The target was the bacterial ribosome-associated translation inhibitor RaiA.

Target sequence: MDVRITTRHVSLSDSFAAHATERAHKLAKYEPRLIAVDLIFEDDHGQFSTEARAEVPGIPTLVARATGTSKRKTLDEAMQKLGRRLRRERSKRVDHQAPPSGAVIGE

Starting nanobody, numbered sequentially like the target: EVQLAESGGGLVEPGGSLRLSCAASGRIFSIVFMGWGRQAPGKQRELVATINKRGYTYYVDSVKGRFTISRDNAKNTVYLQMNSLKPEDTAVYYCNALPRVSPNTMRLSWGQGTQVTVSS

Co-folded model of the target and the binder:
Amino acid sequence: MDVRITTRHVSLSDSFAAHATERAHKLAKYEPRLIAVDLIFEDDHGQFSTEARAEVPGIPTLVARATGTSKRKTLDEAMQKLGRRLRRERSKRVDHQAPPSGAVIGE
Amino acid sequence: EVQLAESGGGLVEPGGSLRLSCAASGRIFSIVFMGWGRQAPGKQRELVATINKRGYTYYVDSVKGRFTISRDNAKNTVYLQMNSLKPEDTAVYYCNALPRVSPNTMRLSWGQGTQVTVSS
């Protein structure tokens, strides 16, 4: 799974960037087919934003955003939102992949 | 571009120990952290441990107290001491690094991997 971190008008400490990468890897628990996570951090005069994007084969890019005054809390909120969306999208796929009646595959 | 080379994998009995090492080479300019991930059969690759330039470490909960990461900044080398190994630790272990690829972009890079097998 690939991870990309982009910053706009904000500097991230090495420890924060490592934490963000670890949070991105934990998203795989919601969707084993997760291939990439992009994290975009922005600071607008003390208002931090985090945009988190997840790439999964066969679905459009999932996006979650959060804003706030704490980099850590804003990251955690965005990742929680993205995790819920990943779980929901996987549930839709699993339901649609349920085996059809035996008449179709009866061989 | 940064190349990562792992070594030290092998077969051990449960309760045994291994030490992995990984050297980074190529154009070494700015690396936010180095670390280790692993991929067990049929599972996604997961992050195991990281260490930044200042020596701060992170470990996934399943290895805390058993694995120790360390780094030699002069050699651009990271080590993973794995003690009290369990069958669940069986995986291909990958070295990783988070280099800066532009002033505002970092992209995670992975090595080729080394097999660790804990037989039960």
């Amino acid at each position: 799974m690939d991870v990309r971190i982009t910053t706009r008008h904000v500097s991230l400490s090495d420890s924060f960037a490592a934490h963000a990468t670890e949070r991105a890897h934990k998203l795989a628990k919601y969707e084993p087919r997760l291939i990439a996570v992009d994290l975009i951090f922005e600071d607008d005069h003390g208002q931090f934003s985090t945009e988190a994007r997840a790439e999964v084969p066969g679905i459009p890019t999932l996006v979650a955003r959060a804003t706030g005054t704490s980099k850590r809390k804003t990251l955690d909120e965005a990742m929680q939102k993205l995790g819920r969306r990943l779980r929901r999208e996987r549930s839709k796929r699993v339901d649609h992949q349920a085996p059809p009646s035996g008449a179709v595959i009866g061989e | 571009e940064v190349q990562l080379a792992e070594s030290g994998g092998g077969l051990v009995e449960p309760g045994g120990s291994l030490r992995l090492s990984c050297a980074a080479s190529g154009r070494i300019f700015s690396i936010v952290f180095m670390g280790w991930g692993r991929q067990a059969p049929g599972k996604q690759r997961e992050l195991v441990a990281t260490i930044n330039k200042r020596g701060y470490t992170y470990y996934v909960d399943s290895v805390k107290g058993r694995f120790t990461i360390s780094r030699d900044n002069a050699k651009n080398t990271v080590y993973l001491q794995m003690n009290s190994l369990k069958p669940e630790d069986t995986a291909v272990y990958y070295c990783n690094a988070l280099p800066r690829v532009s002033p505002n972009t970092m992209r995670l890079s992975w090595g080729q991997g080394t097999q660790v097998t804990v037989s039960s």

All structures and binding effects described here were inferred by computation, not observed in experiments.

## Mutant 1: M106L

M106L, in the binder's CDR3, left predicted affinity about the same. Like Met106, leucine lay against the target's Ile5 and formed a backbone hydrogen bond with it, the kind of pairing that joins neighbouring β-strands. Elsewhere, the binder's Gln44 lost contact with target Ala28, and its Leu47 with target Glu22. The starting design remained the current lead.

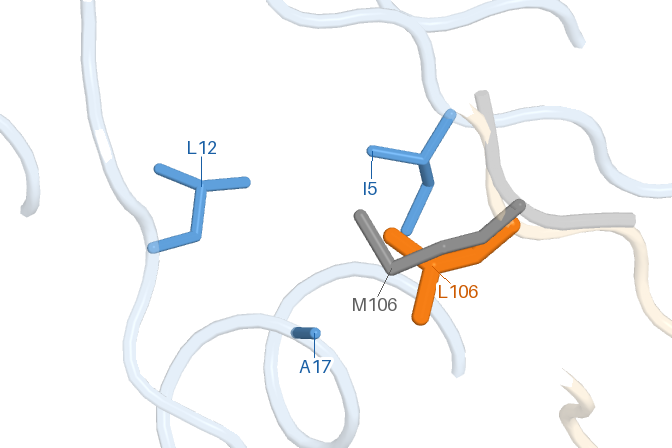
M106L is shown near Ile5, Leu12 and Ala17, with the old side chain gray, the new one orange and target residues blue. These views use one predicted model apiece and draw its polar contacts as dashes; the description keeps to bonds found in a majority of the models.

## Mutant 2: N52D

With N52D in CDR2, predicted affinity rose. Asn52 had rested against the target's helical Asp14, whereas aspartate only grazed Asp14 and Ser15. Bringing two acids together would not normally help, so the local contacts did not explain the gain. A new hydrogen bond from the binder's framework Trp110 to the backbone of target Met1 may have contributed. This mutant became the current lead.

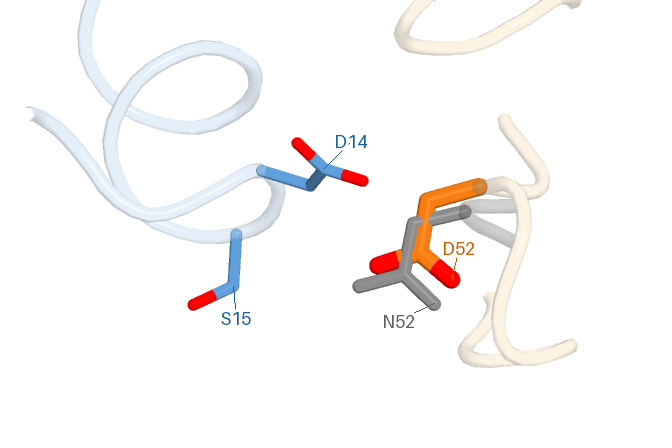
N52D is shown with target Asp14 and Ser15.

## Mutant 3: F33V

Predicted affinity fell with the CDR1 mutation F33V. Phe33 had covered Ala18 and Thr21, about a turn apart on the target's helix, while valine reached only Ala18. Small helical side chains leave a surface that a broad ring can cover, and valine was probably too short to do so. Phe33 was retained.

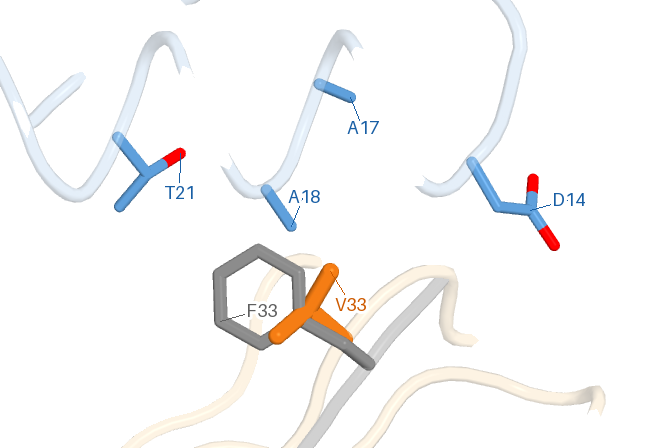
F33V is shown with target Asp14, Ala17, Ala18 and Thr21.

## Mutant 4: L98F

L98F, in CDR3, caused a large fall in predicted affinity. Leu98 had made only light contact with Ile5 on the target's strand and Ala17 and Thr21 on its helix. With phenylalanine, the complex could not be modelled reliably. Leucine's shape may have mattered where strand and helix met, and it was kept.

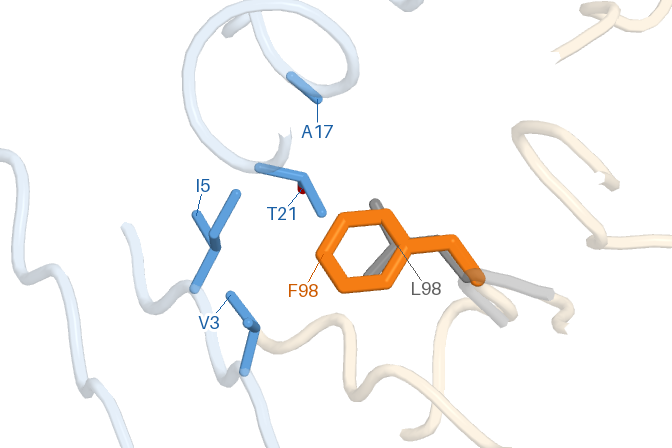
L98F is shown with target Val3, Ile5, Ala17 and Thr21.

## Mutant 5: L98I

The mutation L98I sent predicted affinity sharply down. Leucine's light touch on target Ile5, Ala17 and Thr21 gave way to an uncertain binding arrangement. Isoleucine matches leucine in size and is similarly hydrophobic, but branches closer to the backbone, so the result suggested a requirement for shape beyond bulk alone. The current lead was unchanged.

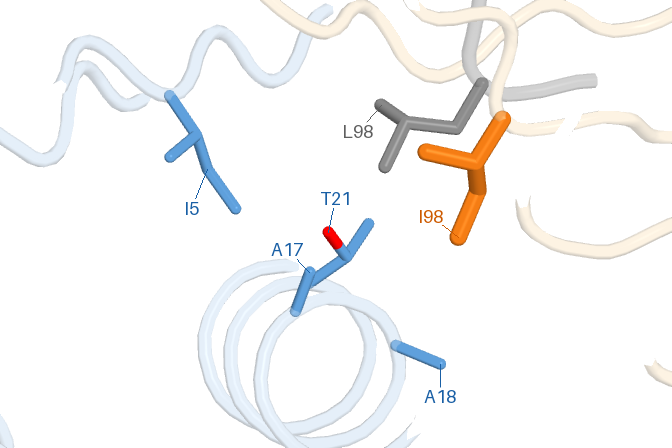
L98I is shown with target Ile5, Ala17, Ala18 and Thr21.

## Mutant 6: L98N

For L98N, predicted affinity fell far below that of the current lead. No dependable model of the complex emerged. Asparagine roughly follows leucine's outline but ends in a polar amide, which may have been poorly suited to the largely nonpolar patch of target Ile5, Ala17 and Thr21. Leu98 stayed.

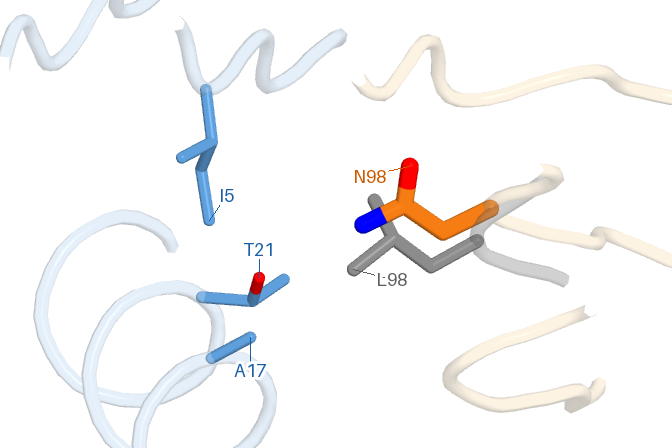
L98N is shown with target Ile5, Ala17 and Thr21.

## Mutant 7: D52Y

D52Y, in CDR2, made little difference to predicted affinity. Tyrosine settled against target Ala18, where aspartate had only skimmed Asp14 and Ser15. The binder's Leu98 also gained contact with target Ala17, and its Leu108 with His25. However, binder Leu47 lost His25, and the Trp110 hydrogen bond to target Met1 disappeared. These changes may have offset one another, and Asp52 was kept.

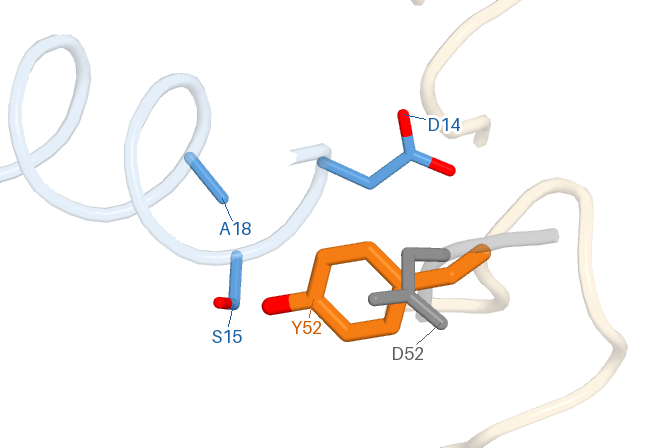
D52Y is shown with target Asp14, Ser15 and Ala18.

## Mutant 8: V32N

A steep fall in predicted affinity followed V32N in CDR1. Val32 had leaned against target Asp14, and with asparagine the binder could not be placed with confidence. Although an amide can hydrogen-bond to a carboxylate, this position may have depended on a compact nonpolar side chain, either for the contact or for the loop's shape. The mutation was discarded.

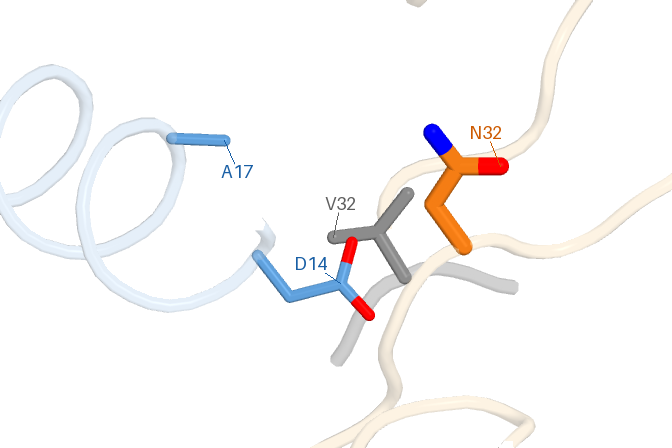
V32N is shown with target Asp14 and Ala17.

## Mutant 9: M106L

When M106L was made in the current lead, which now carried Asp52, predicted affinity fell. Leucine preserved both the backbone hydrogen bond and the packing with target Ile5, so the contacts offered no explanation. The same mutation had been neutral in the starting design, a reminder that a conservative exchange can fare differently in different backgrounds. Met106 was retained.

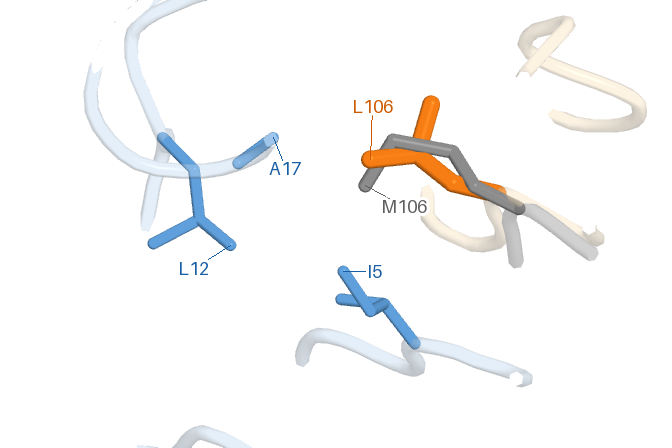
M106L is shown with target Ile5, Leu12 and Ala17.

## Mutant 10: Y58T and M106I

Combining Y58T in CDR2 with M106I in CDR3 lowered predicted affinity. Tyr58 had been brushing target Glu22, and threonine made no lasting contact. Ile106 kept the backbone hydrogen bond to target Ile5 but lost methionine's packing against it. The binder's Phe33, Leu47 and Trp110 also lost contact with target Thr21, Glu22 and His25, respectively. The interface appeared to loosen, though neither mutation could be blamed alone, and neither was kept.

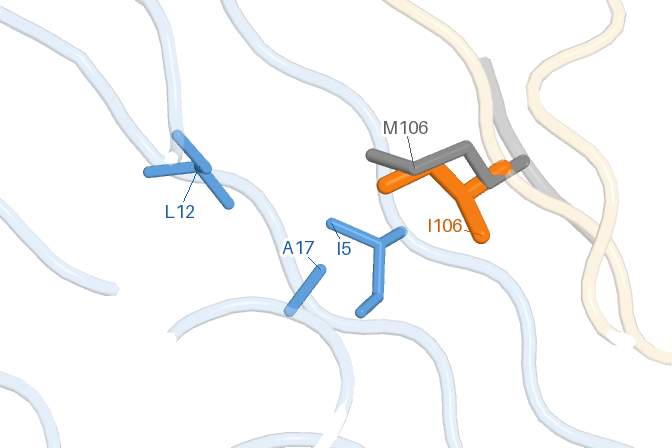
M106I is shown with target Ile5, Leu12 and Ala17.

## Mutant 11: V32R and L108Y

Together, V32R in CDR1 and L108Y in CDR3 brought a large fall in predicted affinity. Val32 had contacted target Asp14, while Leu108 had paired with the backbone of target Val3 and nestled against Val3 and Thr21. The mutant gave no trustworthy complex. A long, charged side chain at 32 or a polar hydroxyl at 108 could have been responsible, but their effects were not separated. Both were discarded.

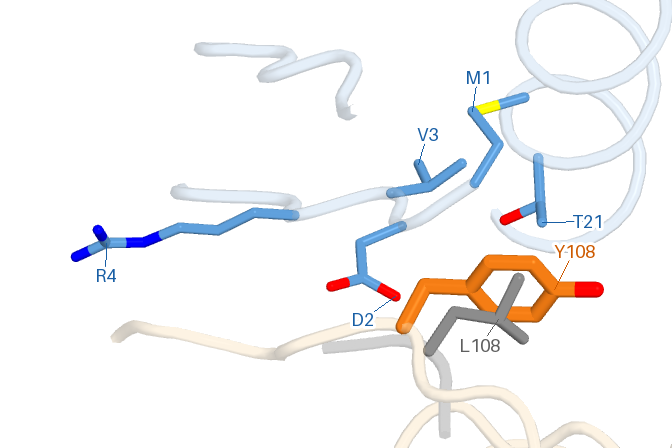
L108Y is shown with target Met1, Asp2, Val3, Arg4 and Thr21.

## Mutant 12: L98Y

Predicted affinity fell heavily with L98Y in CDR3. The binder's position on the target became uncertain once tyrosine replaced the leucine beside target Ile5, Ala17 and Thr21. Aromatic, β-branched and polar replacements had all fared similarly, suggesting that Leu98 supported the fit or the CDR3 conformation more than its slight contacts implied. It stayed in the current lead.

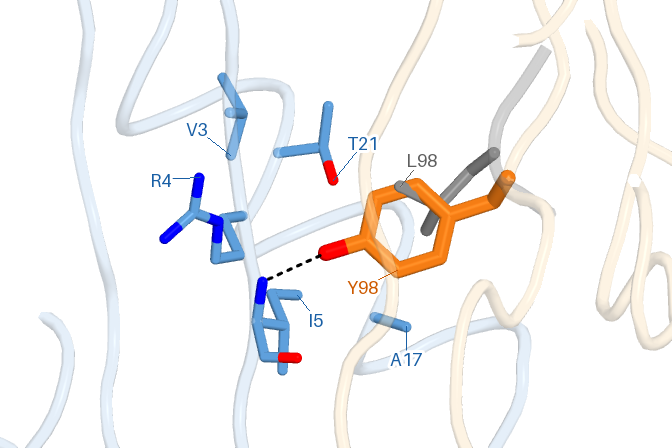
L98Y is shown with target Val3, Arg4, Ile5, Ala17 and Thr21.

## Mutant 13: F33E and T105S

The pairing of F33E in CDR1 with T105S in CDR3 lowered predicted affinity greatly. Phe33 had lain over target Ala18 and Thr21, and Thr105 against Arg4, but the mutant's contacts could not be assigned reliably. Putting a charge on a mostly nonpolar helix face was a plausible cause, although the loss of threonine's methyl group could also have mattered. Neither mutation was carried forward.

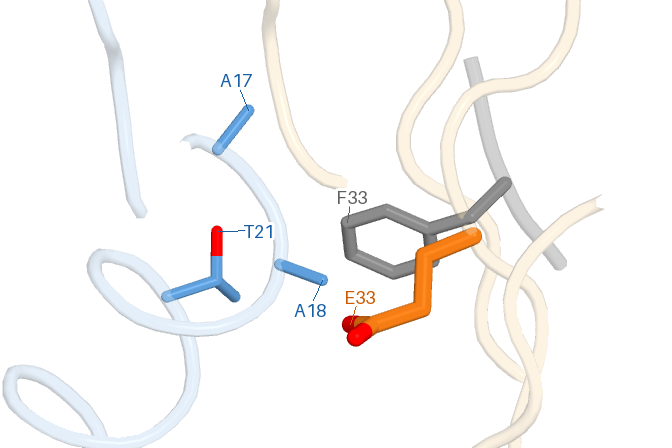
F33E is shown with target Ala17, Ala18 and Thr21.

## Mutant 14: Y58N

Y58N, in CDR2, left predicted affinity essentially level. Tyr58 had hydrogen-bonded to target Glu22 in the starting design but only grazed it in the current lead, and asparagine did likewise. The ring therefore seemed to contribute little at this stage. With no gain, Tyr58 remained.

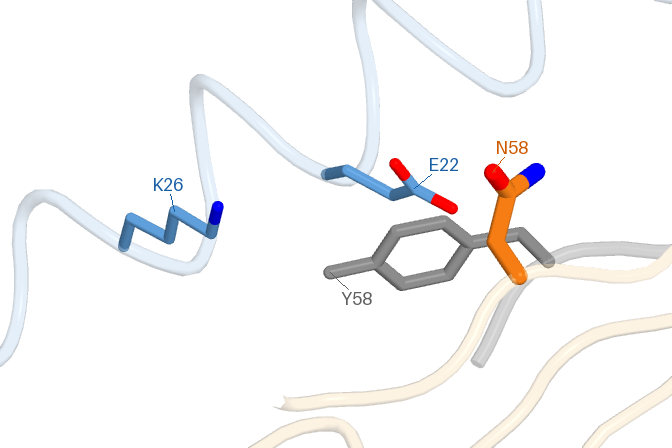
Y58N is shown with target Glu22 and Lys26.

## Mutant 15: K53R

The CDR2 mutation K53R raised predicted affinity. Lys53 had formed a salt bridge with target Asp14 in the starting design, but made only marginal contact in the current lead. Arginine restored the bridge, probably because its longer reach and flat guanidinium group engaged the carboxylate more readily. This mutant became the current lead.

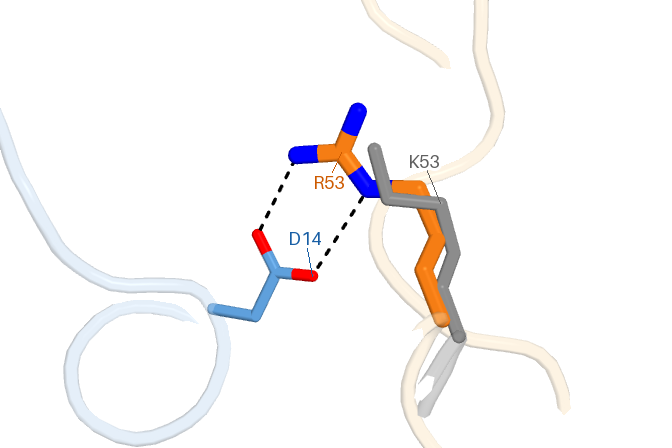
K53R is shown with target Asp14.

## Mutant 16: L108F

Predicted affinity rose with L108F in CDR3. Phenylalanine kept leucine's backbone hydrogen bond to target Val3 and its contacts with Val3, Thr21 and His25, and the larger ring may have filled the space between strand and helix more fully.

The binder's Leu98 and Met106 also came to rest against target Ala17, and its Asp52 was no longer close to the like charge of target Asp14. Binder Leu47 lost contact with target Glu22 and His25. The benefit may thus have come partly from a resettling of the interface. Phe108 joined the current lead.

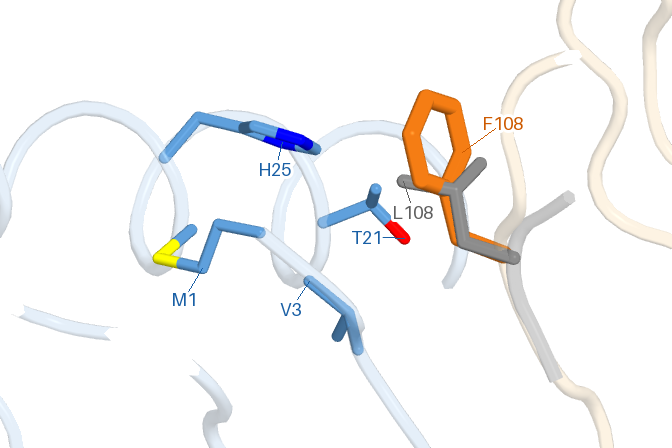
L108F is shown with target Met1, Val3, Thr21 and His25.

## Mutant 17: M106Y and R107E

With the adjacent CDR3 mutations M106Y and R107E, predicted affinity rose. Tyr106 retained methionine's backbone pairing with target Ile5 and its packing against Ile5 and Ala17, and added a hydrogen bond to the backbone of Leu12 in a target loop. Arg107 had placed a positive charge near target Arg4, whereas glutamate formed a salt bridge with it. Both changes made chemical sense, but neither was tested alone, so the credit could not be divided. Both were kept.

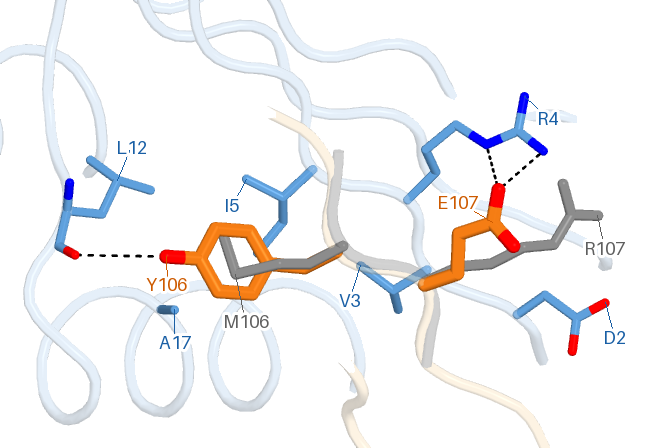
M106Y and R107E are shown with target Asp2, Val3, Arg4, Ile5, Leu12 and Ala17.

## The resulting design

The best design overall carried N52D, K53R, M106Y, R107E and L108F. Its predicted affinity was far above that of the starting nanobody, and its interface was modelled with confidence.

Final sequence: EVQLAESGGGLVEPGGSLRLSCAASGRIFSIVFMGWGRQAPGKQRELVATIDRRGYTYYVDSVKGRFTISRDNAKNTVYLQMNSLKPEDTAVYYCNALPRVSPNTYEFSWGQGTQVTVSS

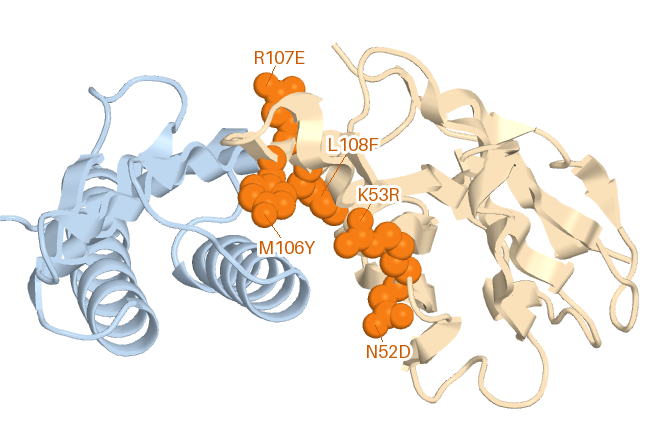
The whole final complex is shown with the target pale blue, the binder pale orange and the side chains that differ from the start as orange spheres.

## What the predictions favored against RaiA

The predictions favored a binder that paired with the target's N-terminal strand while covering the neighbouring helix. Binder Asn104, Tyr106 and Phe108 made backbone hydrogen bonds to target Thr7, Ile5 and Val3, respectively. Thr105 lay against target Arg4, and Trp110 hydrogen-bonded to the backbone of Met1.

Between strand and helix, the preferred side chains were leucine at binder position 98, phenylalanine at 108 and, alongside Glu107, a tyrosine at 106 able to reach the backbone of target Leu12. On the helix, compact Val32 and aromatic Phe33 were favored over the replacements tried. Opposite charges suited the target's charged residues, with Arg53 facing Asp14 and Glu107 facing Arg4. Positions 52 and 58 were more permissive: aspartate and tyrosine fared similarly at 52, as did tyrosine and asparagine at 58.

The predictions argued against replacing Leu98, even with isoleucine, against polar side chains at 32, and against shrinking Phe33. Leucine at 106 brought no benefit. Isoleucine at 106, tyrosine at 108 and glutamate at 33 were disfavored only within double mutants, so their individual effects remained uncertain.